Biochemist: The target is a DUF4911 domain-containing protein from Bacteroidota, possibly just one domain of it: MRLIEFKAVDKYENEYLIFINPEHIESIYTVTNKSRIAISLVSGNPVEVKHTLEEVMKKLSINVESTDYKRTDKEH

The starting design is an antibody Fv, numbered sequentially along each chain: VH: EVQLVESGGGLVQPGRSLTLSCGASGFIVNNNSMHWVRQAPGKGLEWVSGIKHGSNERGYADSVKGRFIISRDNAKNSLYLHMRSLTAEDTALYYCAKIFITLEVIIFSLYYWGQGTLVTVSS VL: QSVLTQPPSVSAAPGQKVAISCSGSTSTIGGRHVSWYQQFPGTAPKLLLYDNNRRPSGIPDRFSGSKSGTSATLGITGLQTGDEAVYFCSTRITPPARYLFGGGTKLTVL

Here is the predicted structure of the unmutated complex.
């Protein structure tokens, strides 16, 4: 079992470390009206993390250049 | 926009080989999670094979292991399914499909699908 | 037949609602998120729902989903004749990533 470390926040905004099995990730999304990323897992509530989506992609070995929109680098 | 276009289907005799192609546009095939799903006439969907994001790890349905090989060619931005030892049970419409990857959301369900290419295995 | 079990067909009148079930096991549904696909005759499947109940952009909120134990349900309200299609449930099993599909449910709107 390979676990990946993330810095997360709970519902009270307290930071904690969480170790996630990447095979348990079902989706990753930007929380509406926040700059925070949520990781949807097979069980439990989504985990909000203090990483950009790009940082999460790198931790999961998902190449940023593999996005469905080849022109994303122009929107910085 | 993302587009997937399958080709290479046709009528083939049992025991023969066939290679399907999936031409991709609107994204880079390299390190994308891409899959082949087939549908026999009047039947449901069956996942056949996939190639994982982040690596070239490949998966195959038990019904095709040892006979089918999935591959991709980054220079041609294309996915392939090399099929050998075909039988009548392989007769189906073969779809190319991929997950959804943007800077706002990643969905590991099969979001983009091509129109399919028909393979008929018959004497 | 299919690892995930769906009724072969369901029907309801326009404006009504319908539920389509999908049954499996702890390993195929209970421990996984469920996706739903819509397929019209002669076309590719379209993703309707992922993560049990999340809608991709462009899917109206009259499509909803739920999961309890080893069963999942697709709910469709305000039925329209344009909703006549085959609906498939699906789960993703890892490692390696592979997809399971239900046998499909044909929805008739009468």
């Amino acid at each position: 079992m390979r676990l990946i470390e993330f810095k997360a926040v709970d519902k009270y905004e307290n930071e904690y470390l969480i170790f996630i099995n990447p095979e348990h990730i079902e989706s990753i999304y930007t929380v509406t009206n926040k700059s925070r990323i949520a990781i949807s897992l097979v069980s439990g509530n989504p985990v909000e993390v203090k990483h950009t989506l790009e940082e999460v992609m790198k931790k999961l070995s998902i190449n940023v250049e593999s996005t469905d929109y080849k022109r994303t680098d122009k929107e910085h | 926009e993302v587009q997937l276009v399958e080709s290479g289907g046709g009528l083939v005799q049992p025991g023969r080989s066939l290679t399907l192609s999936c031409g991709a546009s609107g994204f880079i095939v390299n390190n994308n999670s891409m899959h082949w799903v087939r549908q026999a006439p009047g039947k449901g969907l069956e996942w056949v094979s996939g190639i994982k994001h982040g690596s070239n790890e490949r998966g195959y349905a038990d019904s095709v292991k040892g006979r089918f090989i999935i591959s991709r060619d980054n220079a041609k931005n294309s996915l392939y399914l090399h099929m050998r030892s075909l039988t009548a049970e392989d007769t189906a419409l073969y779809y190319c499909a991929k997950i959804f990857i943007t800077l706002e959301v990643i969905i590991f369900s099969l979001y983009y699908w091509g129109q399919g290419t028909l393979v008929t295995v018959s004497s | 037949q299919s690892v995930l079990t769906q009724p072969p067909s369901v029907s309801a009148a326009p404006g009504q609602k319908v539920a389509i079930s999908c049954s499996g096991s702890t390993s195929t549904i209970g421990g996984r998120h469920v996706s739903w696909y819509q397929q019209f005759p002669g076309t590719a499947p379209k993703l309707l729902l992922y993560d049990n109940n999340r809608r991709p952009s462009g899917i109206p909120d009259r499509f909803s989903g739920s999961k309890s134990g080893t069963s999942a349900t697709l709910g469709i309200t305000g039925l329209q004749t344009g909703d006549e299609a085959v609906y498939f449930c699906s789960t993703r099993i890892t490692p390696p990533a592979r997809y399971l599909f239900g046998g499909g449910t044909k929805l008739t709107v009468l």

How does it sit?

Structural biologist: Every structure and outcome here is computed, and none is measured. Heavy-chain CDR-H3 runs along the target's E26–T30 strand, pairing backbone to backbone, and also touches the loop at T67 and D68. Heavy-chain K52 and K98 form salt bridges with target E23 and D68. The light chain meets the target around E23, S27 and V42.

Biochemist: What does S to R at heavy-chain position 109, in CDR-H3, do?

Structural biologist: Predicted affinity is higher. Serine has no steady target contact, whereas the long, positive arginine forms a salt bridge with target E26, the likely source of the gain. Heavy-chain I106 also picks up packing on target L53. This variant becomes the reference.

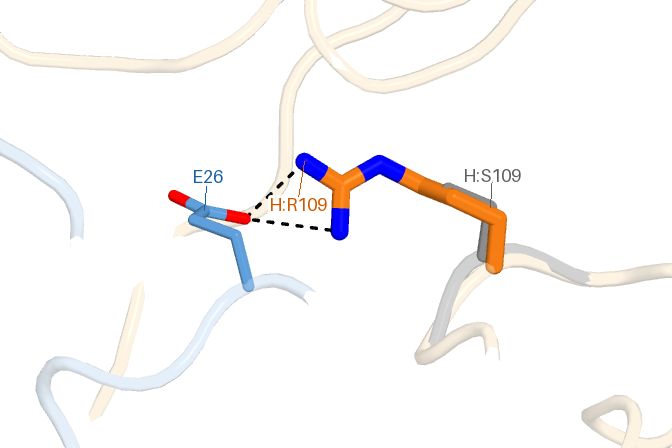
Heavy-chain S to R at position 109 beside target E26, with the old side chain gray, the new one orange and target residues blue. Here and below, any dashes link polar atoms that lie close in one sampled model; the discussion ignores those that don't recur across predictions.

Biochemist: And I to L at heavy-chain position 101, in the same loop?

Structural biologist: That is predicted to improve binding. Leucine keeps the packing on target S66 and T67 and the hydrogen bonds to D68, and adds packing on I62. Branching farther from the backbone may suit that hydrophobic neighbor. Heavy-chain G26 and N30 also gain hydrogen bonds to target Y69 and S66. The mutation is carried forward.

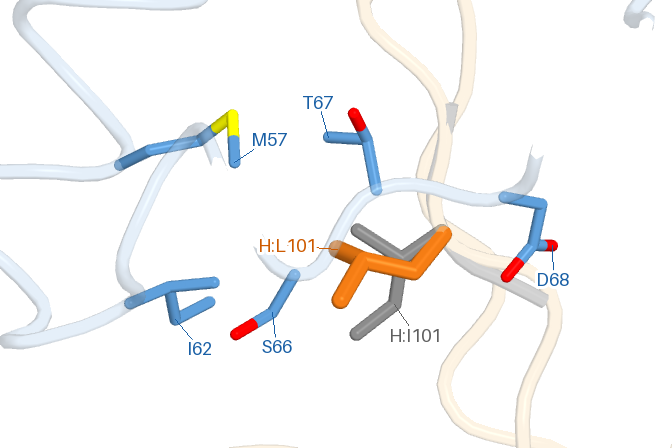
Heavy-chain I to L at position 101, with target M57, I62, S66, T67 and D68.

Biochemist: What about D to N at light-chain position 51, in CDR-L2?

Structural biologist: The calculation strongly disfavors it. Asparagine keeps the hydrogen bonds to target S27 and S40 and removes a negative charge near target E26, so the local contacts don't explain the drop. Light-chain R92 loses its hydrogen bond to the target's I25 backbone, so perhaps aspartate helps organize the surrounding loops. The reference keeps aspartate.

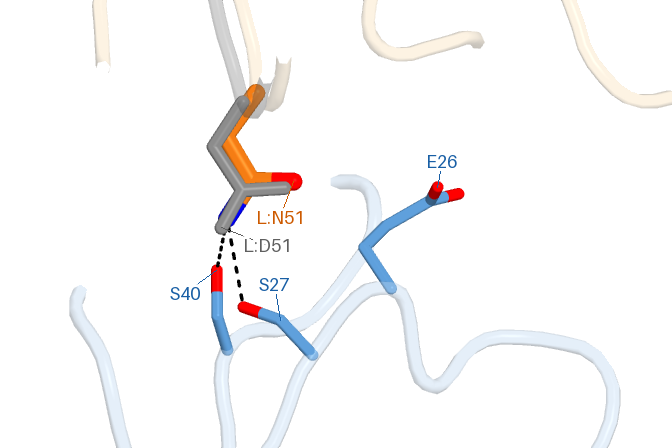
Light-chain D to N at position 51, with target E26, S27 and S40.

Biochemist: How does P to N at light-chain position 95, in CDR-L3, fare?

Structural biologist: It is less likely to bind, by the model. Proline packs on target E23, while asparagine makes no steady contact, and neighboring light-chain T94 loses its hydrogen bond to the E23 backbone. Proline's rigid ring may hold the loop in position.

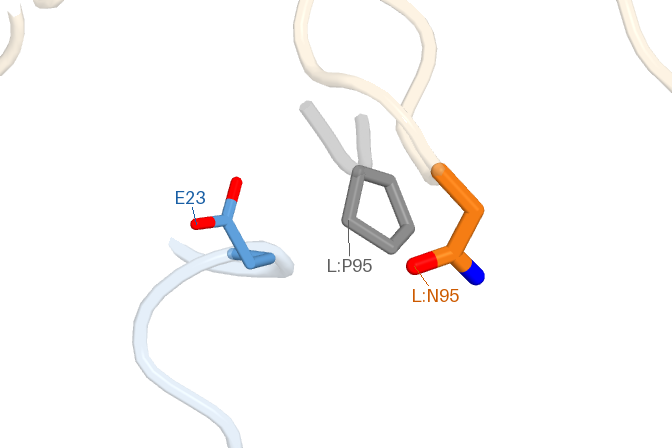
Light-chain P to N at position 95, with target E23.

Biochemist: And P to H at that position?

Structural biologist: Predicted affinity is lower. Histidine only grazes target E23, and the light-chain T94 hydrogen bond disappears again. Both replacements free the backbone, which supports a shaping role for proline, and it stays.

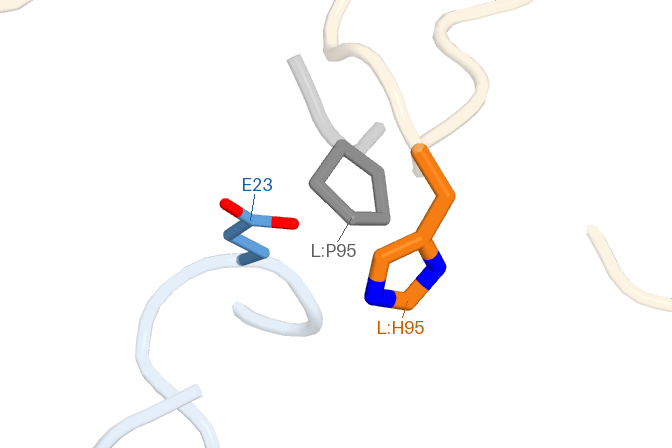
Light-chain P to H at position 95, with target E23.

Biochemist: What happens with F to L at heavy-chain position 100, in CDR-H3?

Structural biologist: The mutation is computed to be favorable. Either residue only brushes target D68, and heavy-chain F108 even loses packing on target I28, so the contacts offer no explanation. The smaller side chain might fit better within the antibody. This is the new reference.

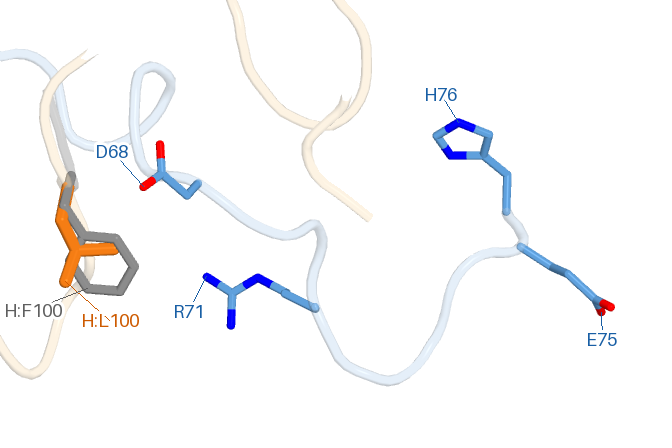
Heavy-chain F to L at position 100, with target D68, R71, E75 and H76.

Biochemist: And I to V at heavy-chain position 28, in CDR-H1?

Structural biologist: Predicted affinity is essentially unchanged. Isoleucine packs on target E65, while the shorter valine just skims E65, S66 and Y69. That packing seems to contribute little, and the reference stands.

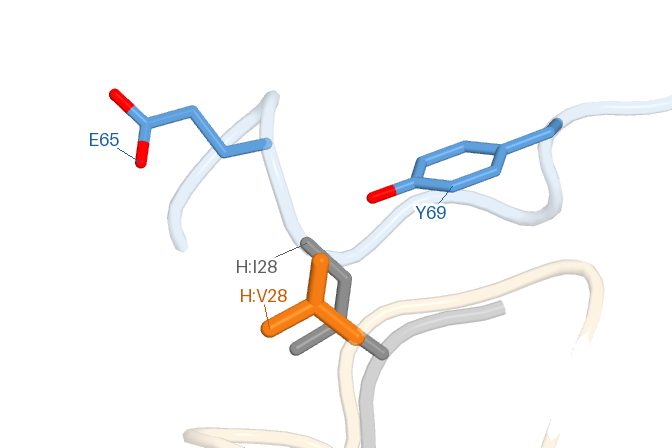
Heavy-chain I to V at position 28, with target E65 and Y69.

Biochemist: What about F to D at heavy-chain position 108, in CDR-H3?

Structural biologist: It is predicted to impair binding severely. Phenylalanine packs on target I25 and E26. Aspartate keeps the contact and backbone pairing with E26 but loses I25, and heavy-chain E104 loses its hydrogen bonds to target T30. Removing the large hydrophobic ring probably unsettles the loop along the strand.

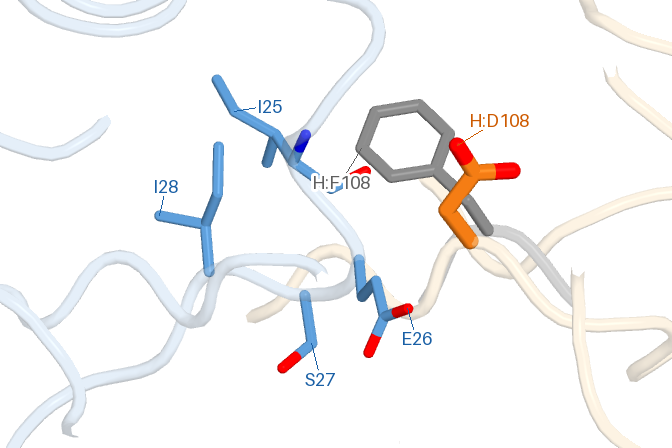
Heavy-chain F to D at position 108, with target I25, E26, S27 and I28.

Biochemist: And F to N there?

Structural biologist: Predicted affinity is far lower. Asparagine hydrogen-bonds to the target's I25 backbone instead of packing on that residue, and heavy-chain E104 again loses its backbone pairing with target T30. Since asparagine is neutral, charge alone is unlikely to explain the aspartate result. Neither is kept.

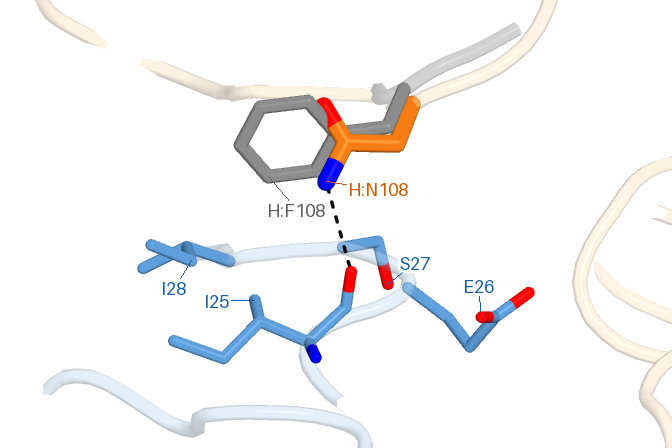
Heavy-chain F to N at position 108, with target I25, E26, S27 and I28.

Biochemist: How about G to R at light-chain position 31, in CDR-L1?

Structural biologist: The calculation is about neutral on it. Glycine and arginine both make only glancing contact with target V42, and the added charge finds no target partner. Glycine remains.

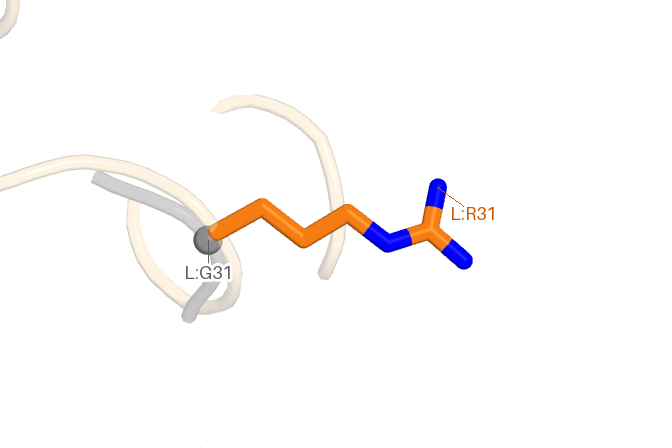
Light-chain G to R at position 31, with no target residue close enough to draw.

Biochemist: And G to L at heavy-chain position 54, in CDR-H2?

Structural biologist: That is computed to be unfavorable. Leucine, like glycine, hardly touches target S61, while heavy-chain N30 and N31 lose hydrogen bonds to target S66 and S61. The added bulk may disturb neighboring CDR-H1, so it is dropped.

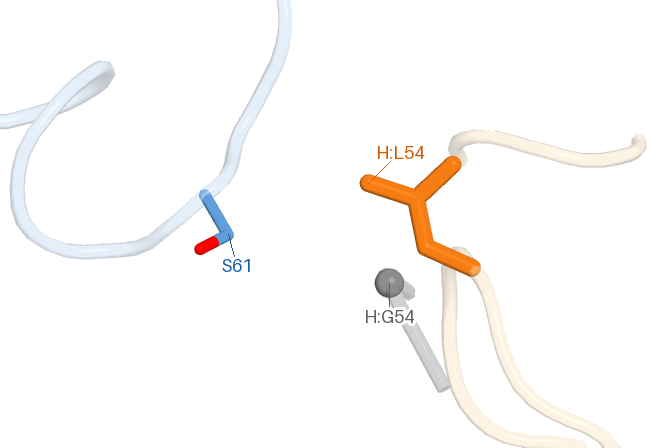
Heavy-chain G to L at position 54, with target S61.

Biochemist: What does I to V at heavy-chain position 99, in CDR-H3, give?

Structural biologist: A variant less likely to bind, by the model. Both residues have only marginal contact with target D68, yet the same heavy-chain N30 and N31 hydrogen bonds vanish. Isoleucine may support the loops from within, and it stays.

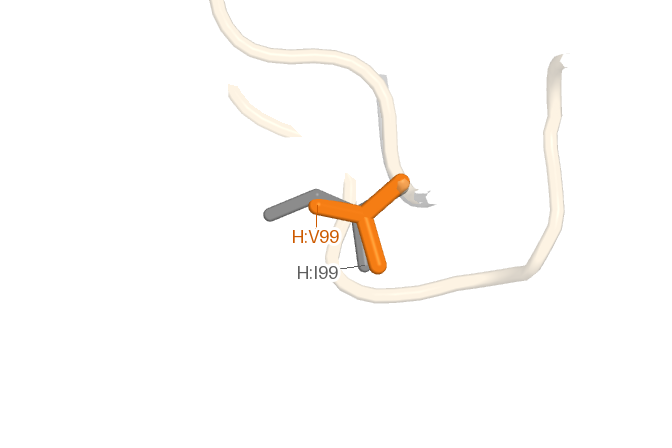
Heavy-chain I to V at position 99, with no target residue close enough to draw.

Biochemist: And F to L at heavy-chain position 108?

Structural biologist: The calculation heavily disfavors it. Leucine keeps the packing on target I25 and E26 and the backbone pairing, although heavy-chain N31 loses its bond to target S61. Alongside aspartate and asparagine, this suggests that hydrophobicity is not enough, and that the ring's size or flat shape matters. Phenylalanine stays.

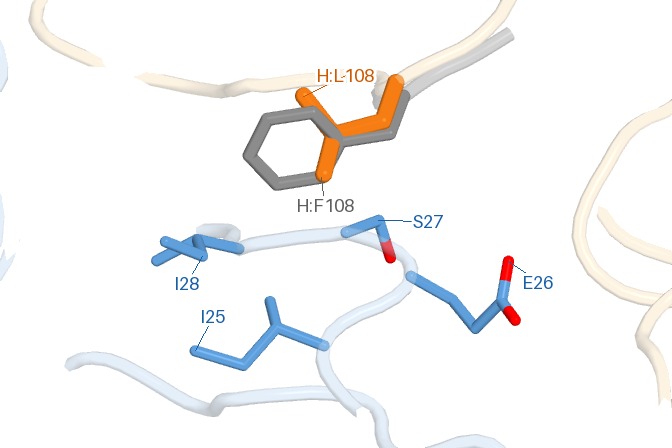
Heavy-chain F to L at position 108, with target I25, E26, S27 and I28.

Biochemist: What about R to H at light-chain position 54, in CDR-L2?

Structural biologist: Binding is predicted to stay about the same. Histidine gives up arginine's packing on target Y29, and light-chain Y50 and heavy-chain I106 lose packing on target S27 and L53. These contacts appear dispensable here. The reference is unchanged.

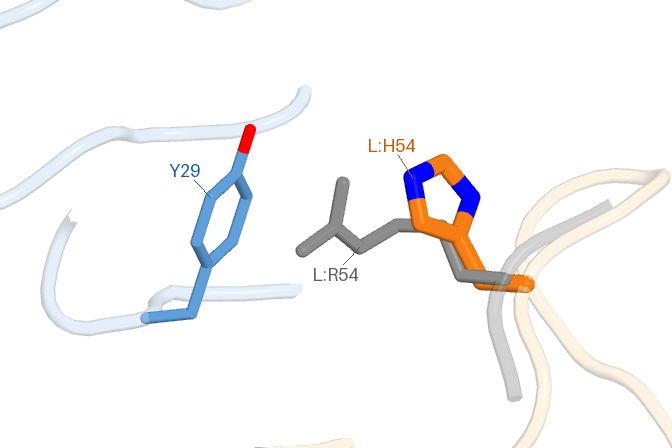
Light-chain R to H at position 54, with target Y29.

Biochemist: And T to Y at heavy-chain position 102, in CDR-H3?

Structural biologist: It is much less likely to bind, by the model. Tyrosine keeps threonine's packing on target D68 and adds K70, but heavy-chain L101 loses packing on target S66, and the heavy-chain N30 and N31 hydrogen bonds go too. The bulky ring may displace the target's loop. Threonine is retained.

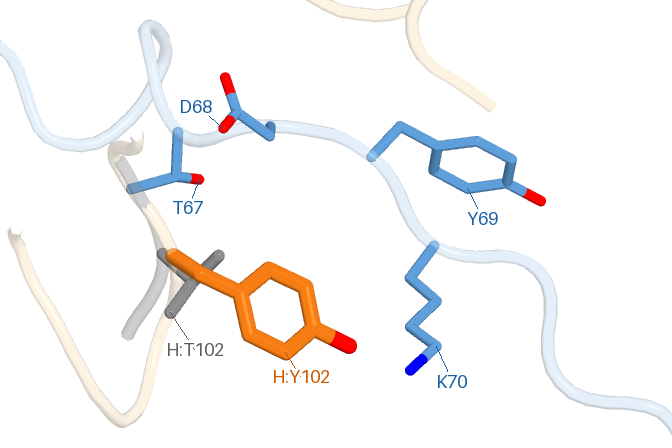
Heavy-chain T to Y at position 102, with target T67, D68, Y69 and K70.

Biochemist: How does R to V at light-chain position 92, in CDR-L3, do?

Structural biologist: It is computed to be highly unfavorable. Arginine hydrogen-bonds to the target's I25 backbone, which short, nonpolar valine cannot do. Heavy-chain F108 gains packing on target I28 and I62, but light-chain T94 and heavy-chain E104 lose hydrogen bonds to target E23 and T30. Arginine probably helps anchor the arrangement, and it stays.

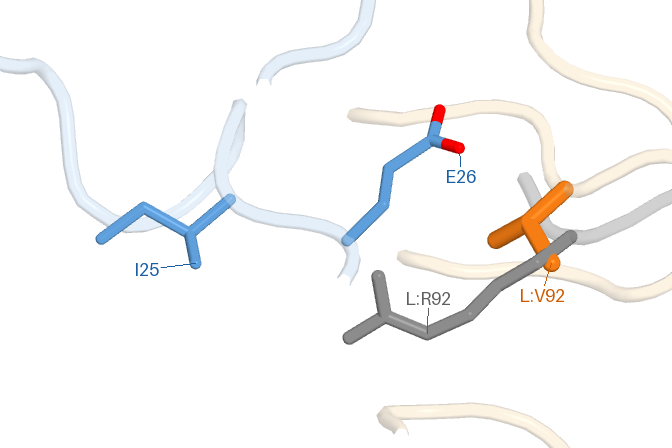
Light-chain R to V at position 92, with target I25 and E26.

Biochemist: Which design is best overall?

Structural biologist: The one with heavy-chain S to R at position 109, I to L at position 101 and F to L at position 100. Its modelled interface is confident, and its predicted affinity is far higher than the starting design's: VH: EVQLVESGGGLVQPGRSLTLSCGASGFIVNNNSMHWVRQAPGKGLEWVSGIKHGSNERGYADSVKGRFIISRDNAKNSLYLHMRSLTAEDTALYYCAKILLTLEVIIFRLYYWGQGTLVTVSS VL: QSVLTQPPSVSAAPGQKVAISCSGSTSTIGGRHVSWYQQFPGTAPKLLLYDNNRRPSGIPDRFSGSKSGTSATLGITGLQTGDEAVYFCSTRITPPARYLFGGGTKLTVL

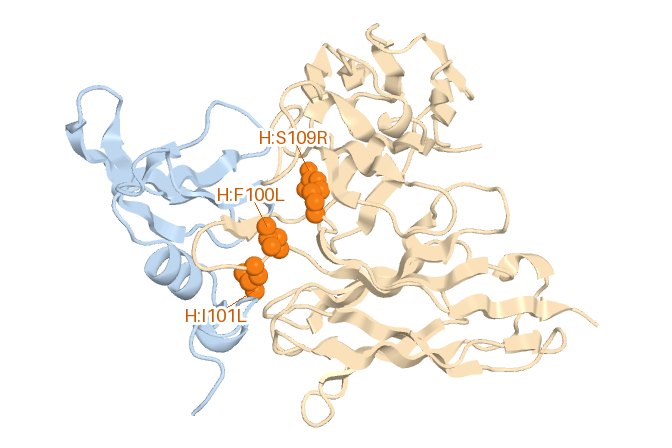
The final complex, with the target pale blue, the binder pale orange and side chains that differ from the start as orange spheres.

Biochemist: So what does this target want from a binder?

Structural biologist: The predictions favor a CDR-H3 whose backbone pairs with target E26, I28, T30 and D68. On the heavy chain, they favor phenylalanine at 108 against target I25, arginine at 109 facing target E26, leucine at 101 reaching target I62, and leucine at 100. On the light chain, they favor aspartate at 51, arginine at 92 for the target's I25 backbone, and proline at 95 beside target E23. Heavy-chain 28 and light-chain 31 and 54 tolerate the mutations tried.

They disfavor extra bulk at heavy-chain 54 and 102, shortening heavy-chain I99, neutralizing light-chain D51, and smaller side chains at heavy-chain 108, whether polar or hydrophobic.